The target is FabZ, a 3-hydroxyacyl-[acyl-carrier-protein] dehydratase.

Target sequence: MKKLELNTEEIMKILPHRYPFLLVDRIIELLPGERAVGIKNLSVNEPFFPGHFPGHPVMPGVLMIEAMAQVGACAILCDEKYQGRLGYLAGVDRIRFKRMAVPGDSLLITTEFTAIKGNIGKGKGQIKINEEMVCGGEFLFALG

Starting binder sequence: QDYTERFAKFTKEQAIGFRDLLKNSLRMLQNGRVDDDIQEMRFAYDIEVSKDMIATLERLINQ

A model of the two together, with the target as the first chain:
């Protein structure tokens, strides 16, 4: 039976990303080459929240995009078909930001591939907090 | 936003990696289509914050 979840150490074996730019705490659903669902918990100590007054502790949208891409990378790079290849975020489209994400929020991040042909993958991503849409969009991945 | 204190403990390697990731993601967002009715302020905020982080990381890298 295939493993359906990854802890942080298992994610680090698949992704090269490390502190301060590893943005996935756990994978709670993994379908190799198809989709993944991940969790990122936001604490007050995340490096992308400003540290002094009058800072506005809101997660930057570029990092929401990156978090969706990292969850997607877990789905693709764990597949034997794509093992050893380098994945790059090659483009984004139809990105929507519906609400802010702040300290105390838990991000539920879903990335699903809709097509993979040759060295190009197309997918959809979304982030929810407590069942509310936070961010969503379409992704192009290049496989090296 | 001022990230000087947040980033002060980064190693050079951590700062380079984070700066490169931010630059790439910012470029993707600026070149993509935002499917959004009135998010100009949110988009401008994200660009400004990303540039602030990148600038701070570049200062650390070049010390």
């Amino acid at each position: 039976m295939k493993k359906l979840e990854l802890n942080t150490e298992e994610i680090m074996k698949i992704l090269p990303h490390r502190y301060p730019f590893l943005l996935v705490d756990r994978i709670i659903e993994l379908l190799p080459g198809e989709r993944a669902v991940g969790i990122k918990n936001l604490s007050v100590n995340e490096p992308f929240f400003p540290g002094h007054f009058p800072g506005h502790p809101v997660m930057p949208g570029v990092l929401m995009i990156e978090a969706m891409a990292q969850v997607g990378a877990c789905a693709i790079l764990c597949d034997e078909k794509y093992q050893g290849r380098l994945g790059y975020l090659a483009g984004v489209d139809r990105i929507r930001f519906k609400r802010m994400a702040v300290p105390g929020d838990s991000l539920l991040i879903t990335t699903e591939f809709t097509a993979i042909k040759g060295n190009i993958g197309k997918g959809k991503g979304q982030i929810k907090i407590n069942e509310e849409m936070v961010c969503g969009g379409e992704f192009l991945f290049a496989l090296g | 936003q001022d990230y000087t204190e947040r980033f002060a403990k980064f190693t050079k390697e951590q700062a380079i990696g984070f700066r490169d990731l931010l630059k790439n993601s910012l470029r993707m967002l600026q070149n993509g289509r935002v499917d959004d009715d009135i998010q100009e302020m949110r988009f401008a905020y994200d660009i400004e914050v990303s540039k602030d982080m990148i600038a701070t990381l570049e200062r650390l890298i070049n010390q």

All structures and outcomes here are computed predictions, and none has been measured.

## Step 1: Asp35Leu/Gln39Leu

The binder's loop residue Asp35 forms a salt bridge with target Arg96, while Gln39, in helix 3, packs against target Phe97 and hydrogen-bonds to its backbone. With Asp35Leu/Gln39Leu, predicted affinity falls sharply, so the starting design remains the parent, the best design so far. No reliable bound structure emerges. Leucine can make neither polar interaction, which probably explains the loss, although the two mutations cannot be judged separately.

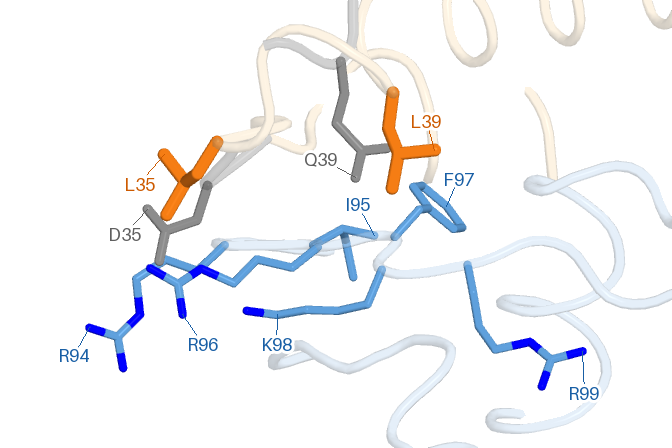
Asp35Leu/Gln39Leu near target Arg96 and Phe97, with old side chains in gray, new ones in orange and target residues in blue. In every panel, a dashed line is a polar contact in that particular model; only those that persist from model to model count as bonds in the text.

## Step 2: Gly32Ala

Gly32, in a binder loop, only grazes target Val92. Set against the parent, Gly32Ala is predicted to bind better, and it is carried forward. The contact with Val92 remains marginal and does not explain the gain. Alanine may help by restricting the loop's flexibility.

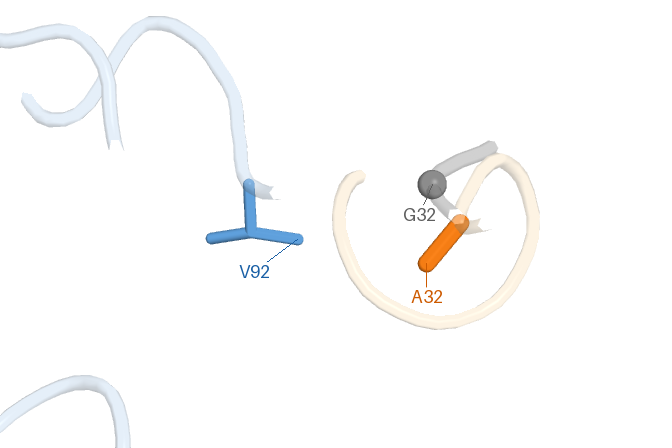
Gly32Ala beside target Val92.

## Step 3: Gln1Tyr

The binder's N-terminal Gln1 touches target Pro50 and His56 and hydrogen-bonds to the His56 backbone. Under Gln1Tyr, the modelled interaction is favoured, and this variant becomes the parent. The tyrosine finds no lasting partner, although binder Ser50 now meets target Val62. These contacts offer no clear reason for the improvement.

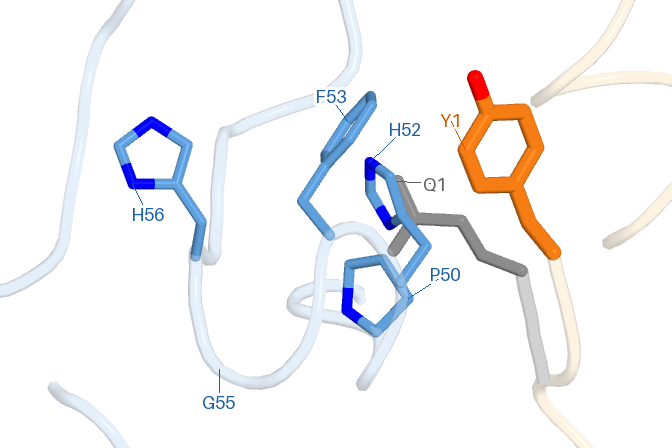
Gln1Tyr near target Pro50 and His56.

## Step 4: Tyr3Asn

Tyr3, in the binder's opening loop, rests against target Phe48 and Pro50. In comparison to the parent, the binder carrying Tyr3Asn shows a large loss of predicted affinity and is set aside. Asn3 touches only target Gly51, and binder Arg6 loses its hydrogen bond to the backbone of target Phe49. Despite new contacts elsewhere, a small amide seems a poor substitute for a ring on this nonpolar surface.

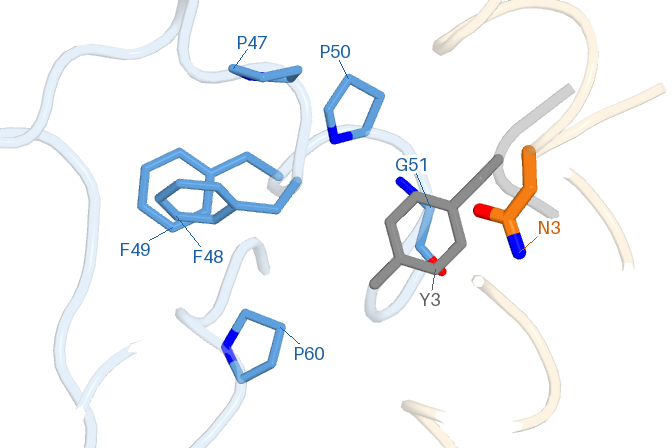
Tyr3Asn with target Phe48, Pro50 and Gly51.

## Step 5: Tyr3Phe/Phe10Val

Binder Tyr3 now changes along with Phe10, a loop residue lying against target Tyr19, Pro20 and Pro47. The binder with Tyr3Phe/Phe10Val is expected to bind far less avidly than the parent, which is retained. The variant cannot be placed on the target with confidence. Valine may be too short to cover the three-residue patch, but the missing tyrosine hydroxyl could also matter.

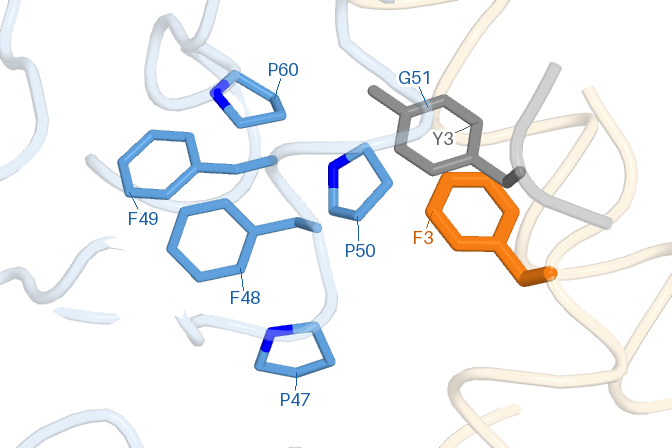
Tyr3Phe near target Phe48 and Pro50.

## Step 6: Gln39Glu/Asp46Gln/Met53Phe

Along binder helix 3, Gln39 and Asp46 hydrogen-bond to the target backbone at Phe97 and Gly61, respectively, and Met53 touches target Pro60. With Gln39Glu/Asp46Gln/Met53Phe, computed affinity drops steeply, and the parent stays. Glu39 trades its backbone bond for a salt bridge to target Lys98, Gln46 keeps the Gly61 bond, and Phe53 of the binder additionally reaches target Phe48 and Leu63. Helix 2 loses contacts with target Tyr19, Phe21 and Leu89, suggesting that the mutations together shift the binder unfavourably.

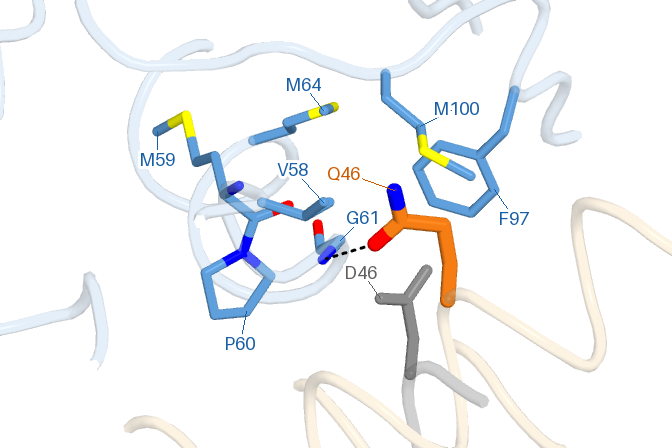
Asp46Gln near target Pro60, Gly61 and Phe97.

## Step 7: Ser25Met

Ser25, in binder helix 2, sits against target Val62. Under Ser25Met, the predicted interaction is strongly disfavoured, and the mutation is dropped. Methionine adds contacts with target Ile65, Glu66 and Leu89, but the binder's Leu22, Asn24 and Leu29 each lose an interaction. The longer side chain probably props the helix away from the target, gaining contacts at its neighbours' expense.

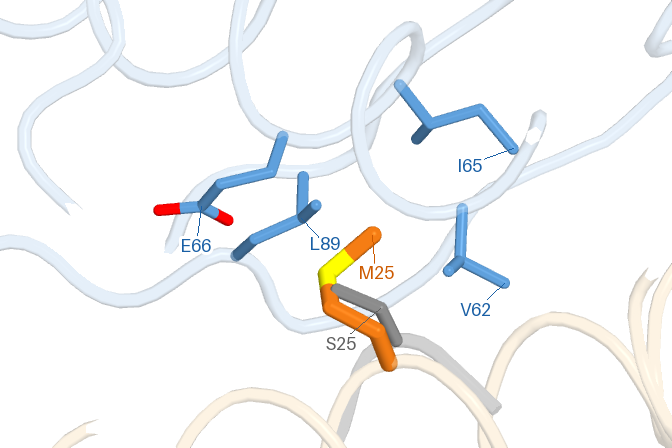
Ser25Met among target Val62, Ile65, Glu66 and Leu89.

## Step 8: Tyr1Gln/Arg6Gly/Tyr45Val

In the binder, Tyr1 has no stable partner, Arg6 in helix 1 hydrogen-bonds to the backbone of target Phe49, and Tyr45 in helix 3 brushes target Val58. Judged against the parent, Tyr1Gln/Arg6Gly/Tyr45Val has better predicted binding. All three mutations are kept, undoing step 3.

Gln1 now meets target Pro54, binder Glu5 reaches target Pro50, and binder Tyr3 moves from target Phe48 to Gly51 and His52. Gly6 makes only glancing contact and Val45 no steady contact. Removing the arginine may let the N-terminal segment resettle, but no single mutation can take the credit.

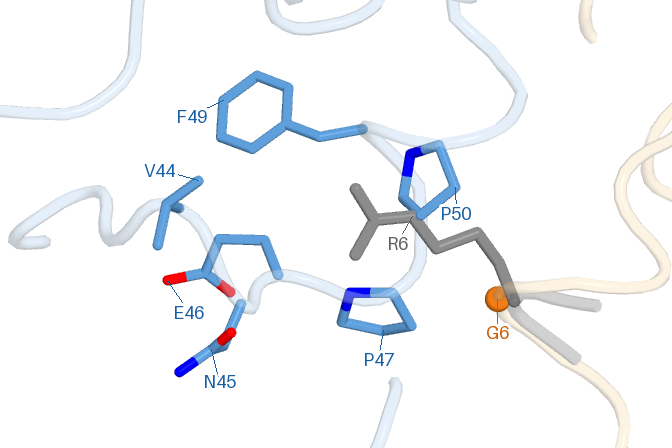
Arg6Gly near target Pro47, Phe49 and Pro50.

## Step 9: Tyr3Asn

Tyr3Asn is tried again, with the binder's tyrosine now lying on target Gly51 and His52. Relative to the parent, the variant shows a large loss of computed affinity and is discarded. No dependable complex is obtained. Since asparagine fares badly in both settings, the large aromatic side chain probably helps anchor this end of the binder.

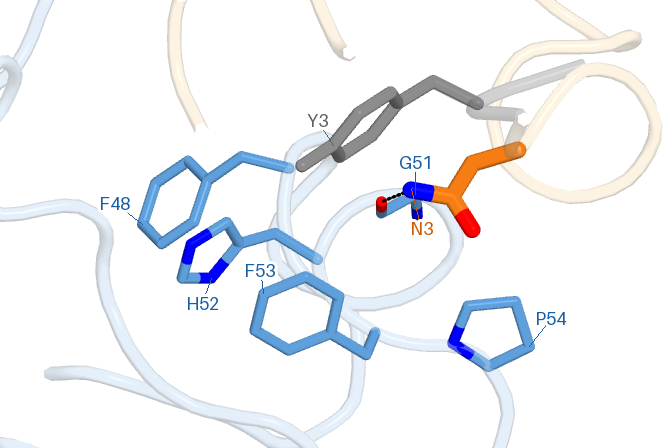
Tyr3Asn beside target Gly51 and His52.

## Step 10: Phe43Lys/Ser50Thr

In binder helix 3, Phe43 contacts target Ile95 and Phe97, while Ser50 scarcely reaches target Val62. The binder with Phe43Lys/Ser50Thr is expected to bind more avidly than the parent and replaces it. Lys43 holds no steady contact, but Thr50 packs against Val62. Binder Asp46 gains a hydrogen bond to the Val62 backbone, and binder Arg33 gains a backbone-to-backbone bond with target Arg94. Threonine's extra methyl group, the removal of a bulky ring, or both may allow a closer fit.

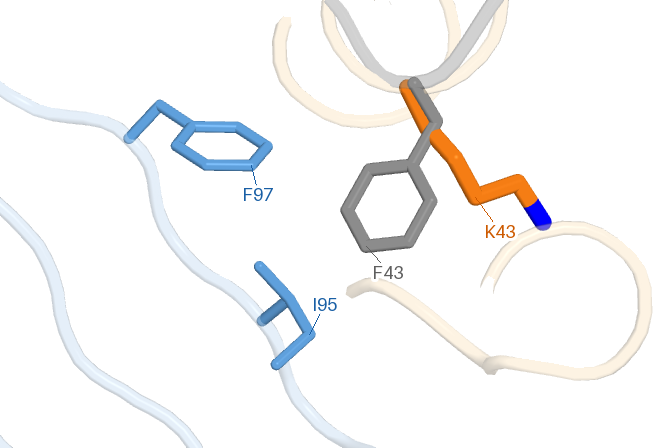
Phe43Lys near target Ile95 and Phe97.

## Step 11: Phe7Leu/Leu21Pro

Phe7, in binder helix 1, touches target Pro47, and Leu21, in helix 2, touches target Phe21 and Glu66. With Phe7Leu/Leu21Pro, predicted affinity falls, and neither mutation is kept. Leu7 still contacts Pro47 and adds a backbone hydrogen bond to it, whereas Pro21 loses Glu66. Proline lacks the amide hydrogen that a helix needs, making it the likelier cause, though it is not tested alone.

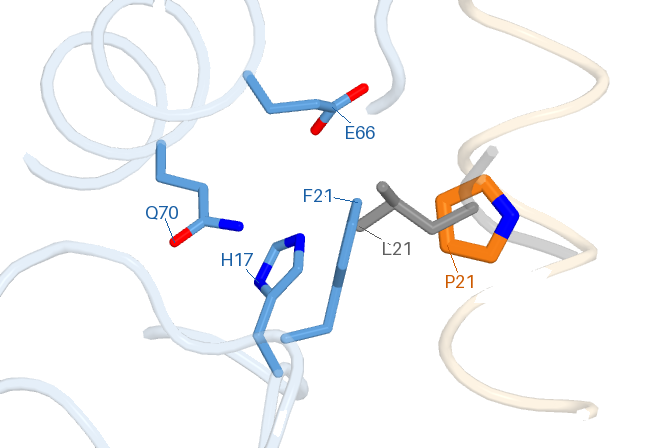
Leu21Pro near target Phe21 and Glu66.

## Step 12: Phe7Val/Arg33Ala

Binder Phe7 rests on target Pro47, and the binder's loop residue Arg33 forms a salt bridge with target Asp93. Against the parent, Phe7Val/Arg33Ala is predicted to be far worse and is rejected. Val7 hardly reaches Pro47. Ala33 keeps the backbone hydrogen bonds to target Asp93 and Arg94 but cannot pair charges. Either the lost packing or the lost salt bridge could be responsible.

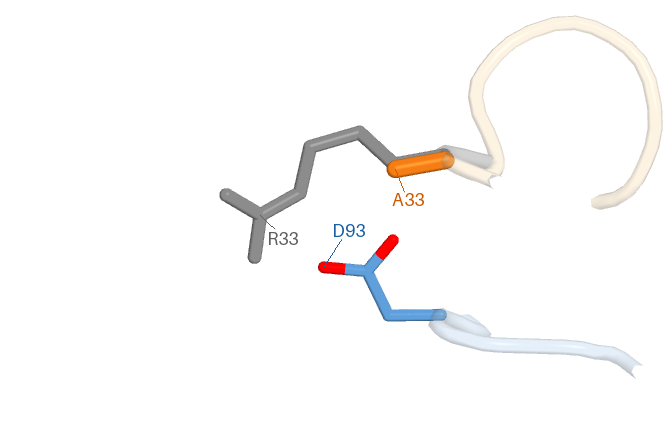
Arg33Ala beside target Asp93.

## Step 13: Tyr3Arg/Arg33Lys/Val34Ile

The binder's Tyr3 lies on target Gly51 and His52, its Arg33 pairs with target Asp93, and its Val34 skims target Ile95. Under Tyr3Arg/Arg33Lys/Val34Ile, the modelled interaction is heavily disfavoured, leaving the parent in place. Ile34 packs against Ile95, but Arg3 only grazes Gly51, and Lys33 makes no salt bridge despite its charge. Losing the ring is a plausible cause, given steps 4 and 9, and the broken ion pair may contribute.

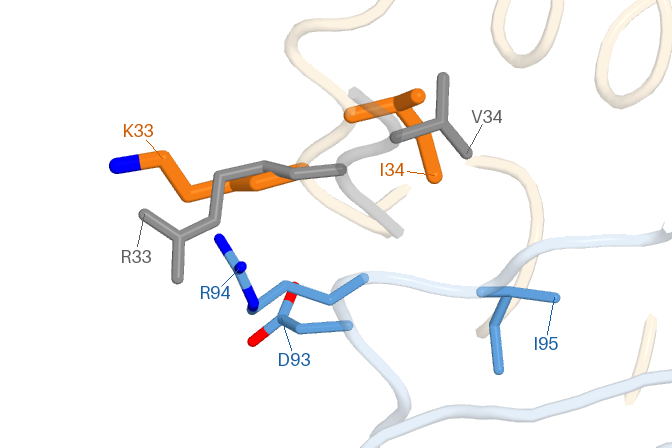
Arg33Lys/Val34Ile with target Asp93, Arg94 and Ile95.

## Step 14: Gly6Thr

Gly6, in binder helix 1, lightly touches target Pro47 and Pro50. Compared with the parent, the binder carrying Gly6Thr shows a loss of predicted affinity and is not retained. Threonine packs against both prolines and hydrogen-bonds to the Pro47 backbone, yet binder Gln1 loses target Gly51 and binder Glu5 loses target Pro50. A side chain here may disturb the N-terminal arrangement that appears in step 8.

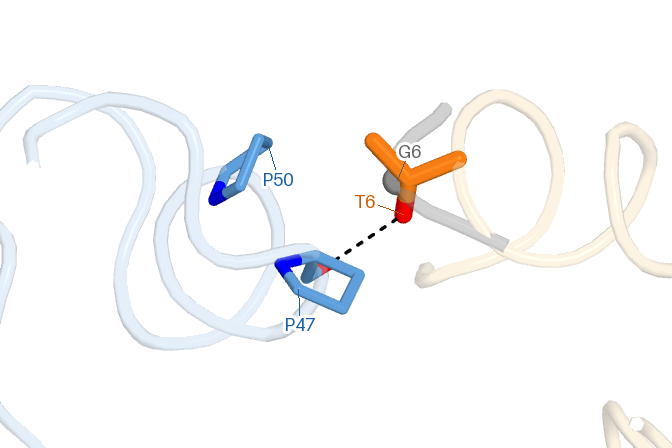
Gly6Thr with target Pro47 and Pro50.

## Step 15: Met28Leu

Met28, in binder helix 2, lies along the target strand from Leu89 to Val92. The binder with Met28Leu is expected to bind about as avidly as the parent, which stays. Leucine covers the same stretch except Val92, and contacts elsewhere are both gained and lost. Either hydrophobic side chain appears to suit this surface.

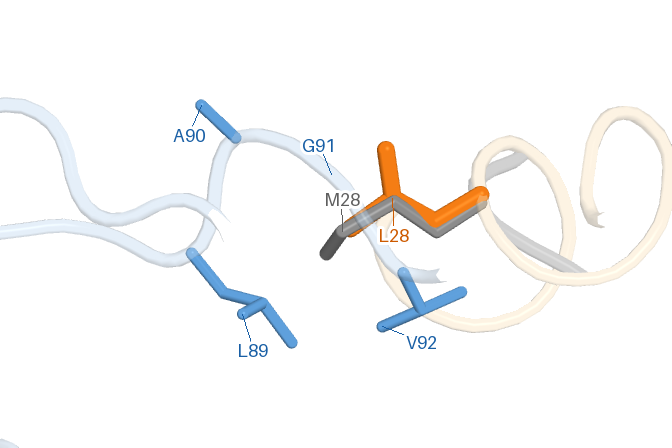
Met28Leu along target Leu89, Ala90, Gly91 and Val92.

## Step 16: Phe18Ile

Phe18, in binder helix 2, contacts target Pro20, Phe21 and Leu63. With Phe18Ile, predicted affinity falls sharply, and the parent is kept. Isoleucine no longer reaches Leu63, and binder Phe10 and Gln14 both lose target Tyr19. The ring probably spans the gap between a target loop and helix in a way that a shorter, branched side chain cannot.

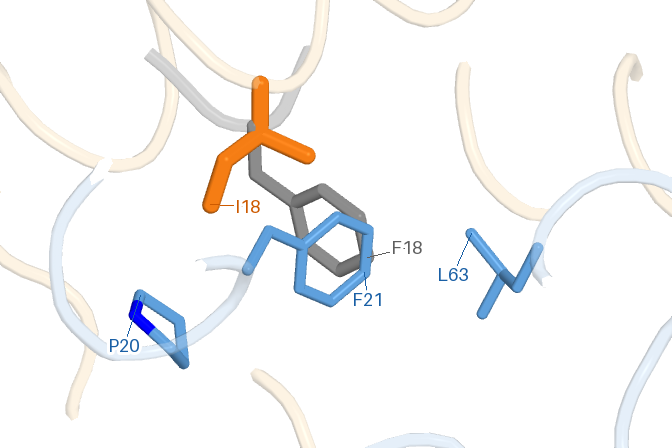
Phe18Ile among target Pro20, Phe21 and Leu63.

## The final design

The best of the series is the variant from step 10, which differs from the start by Arg6Gly/Gly32Ala/Phe43Lys/Tyr45Val/Ser50Thr. It is predicted to bind far better than the starting design, and its interface is modelled with confidence.

Final binder sequence: QDYTEGFAKFTKEQAIGFRDLLKNSLRMLQNARVDDDIQEMRKAVDIEVTKDMIATLERLINQ

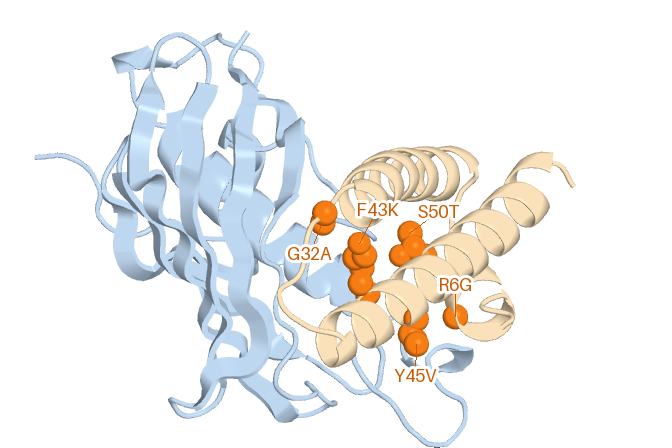
The final complex, with the target in pale blue, the binder in pale orange and side chains that differ from the start as orange spheres.

The predictions favour aromatic side chains at binder position 3, against target Gly51 and His52, and at position 18, across target Pro20, Phe21 and Leu63. Binder position 28 accepts methionine or leucine against the target strand. Combined mutations suggest, less firmly, keeping the binder's Phe7, Phe10 and Leu21 for packing, Arg33 and Asp35 for charge pairing with target Asp93 and Arg96, and Gln39 and Asp46 for hydrogen bonds to the target backbone.

Small residues are preferred elsewhere in the binder: glycine at 6, serine at 25 and alanine at 32. Thr50, against target Val62, is favoured together with Lys43. The predictions argue against shrinking the aromatic anchors, removing the polar links, putting proline in helix 2, and adding bulk at positions 6 or 25, where new local contacts come at the cost of neighbouring ones.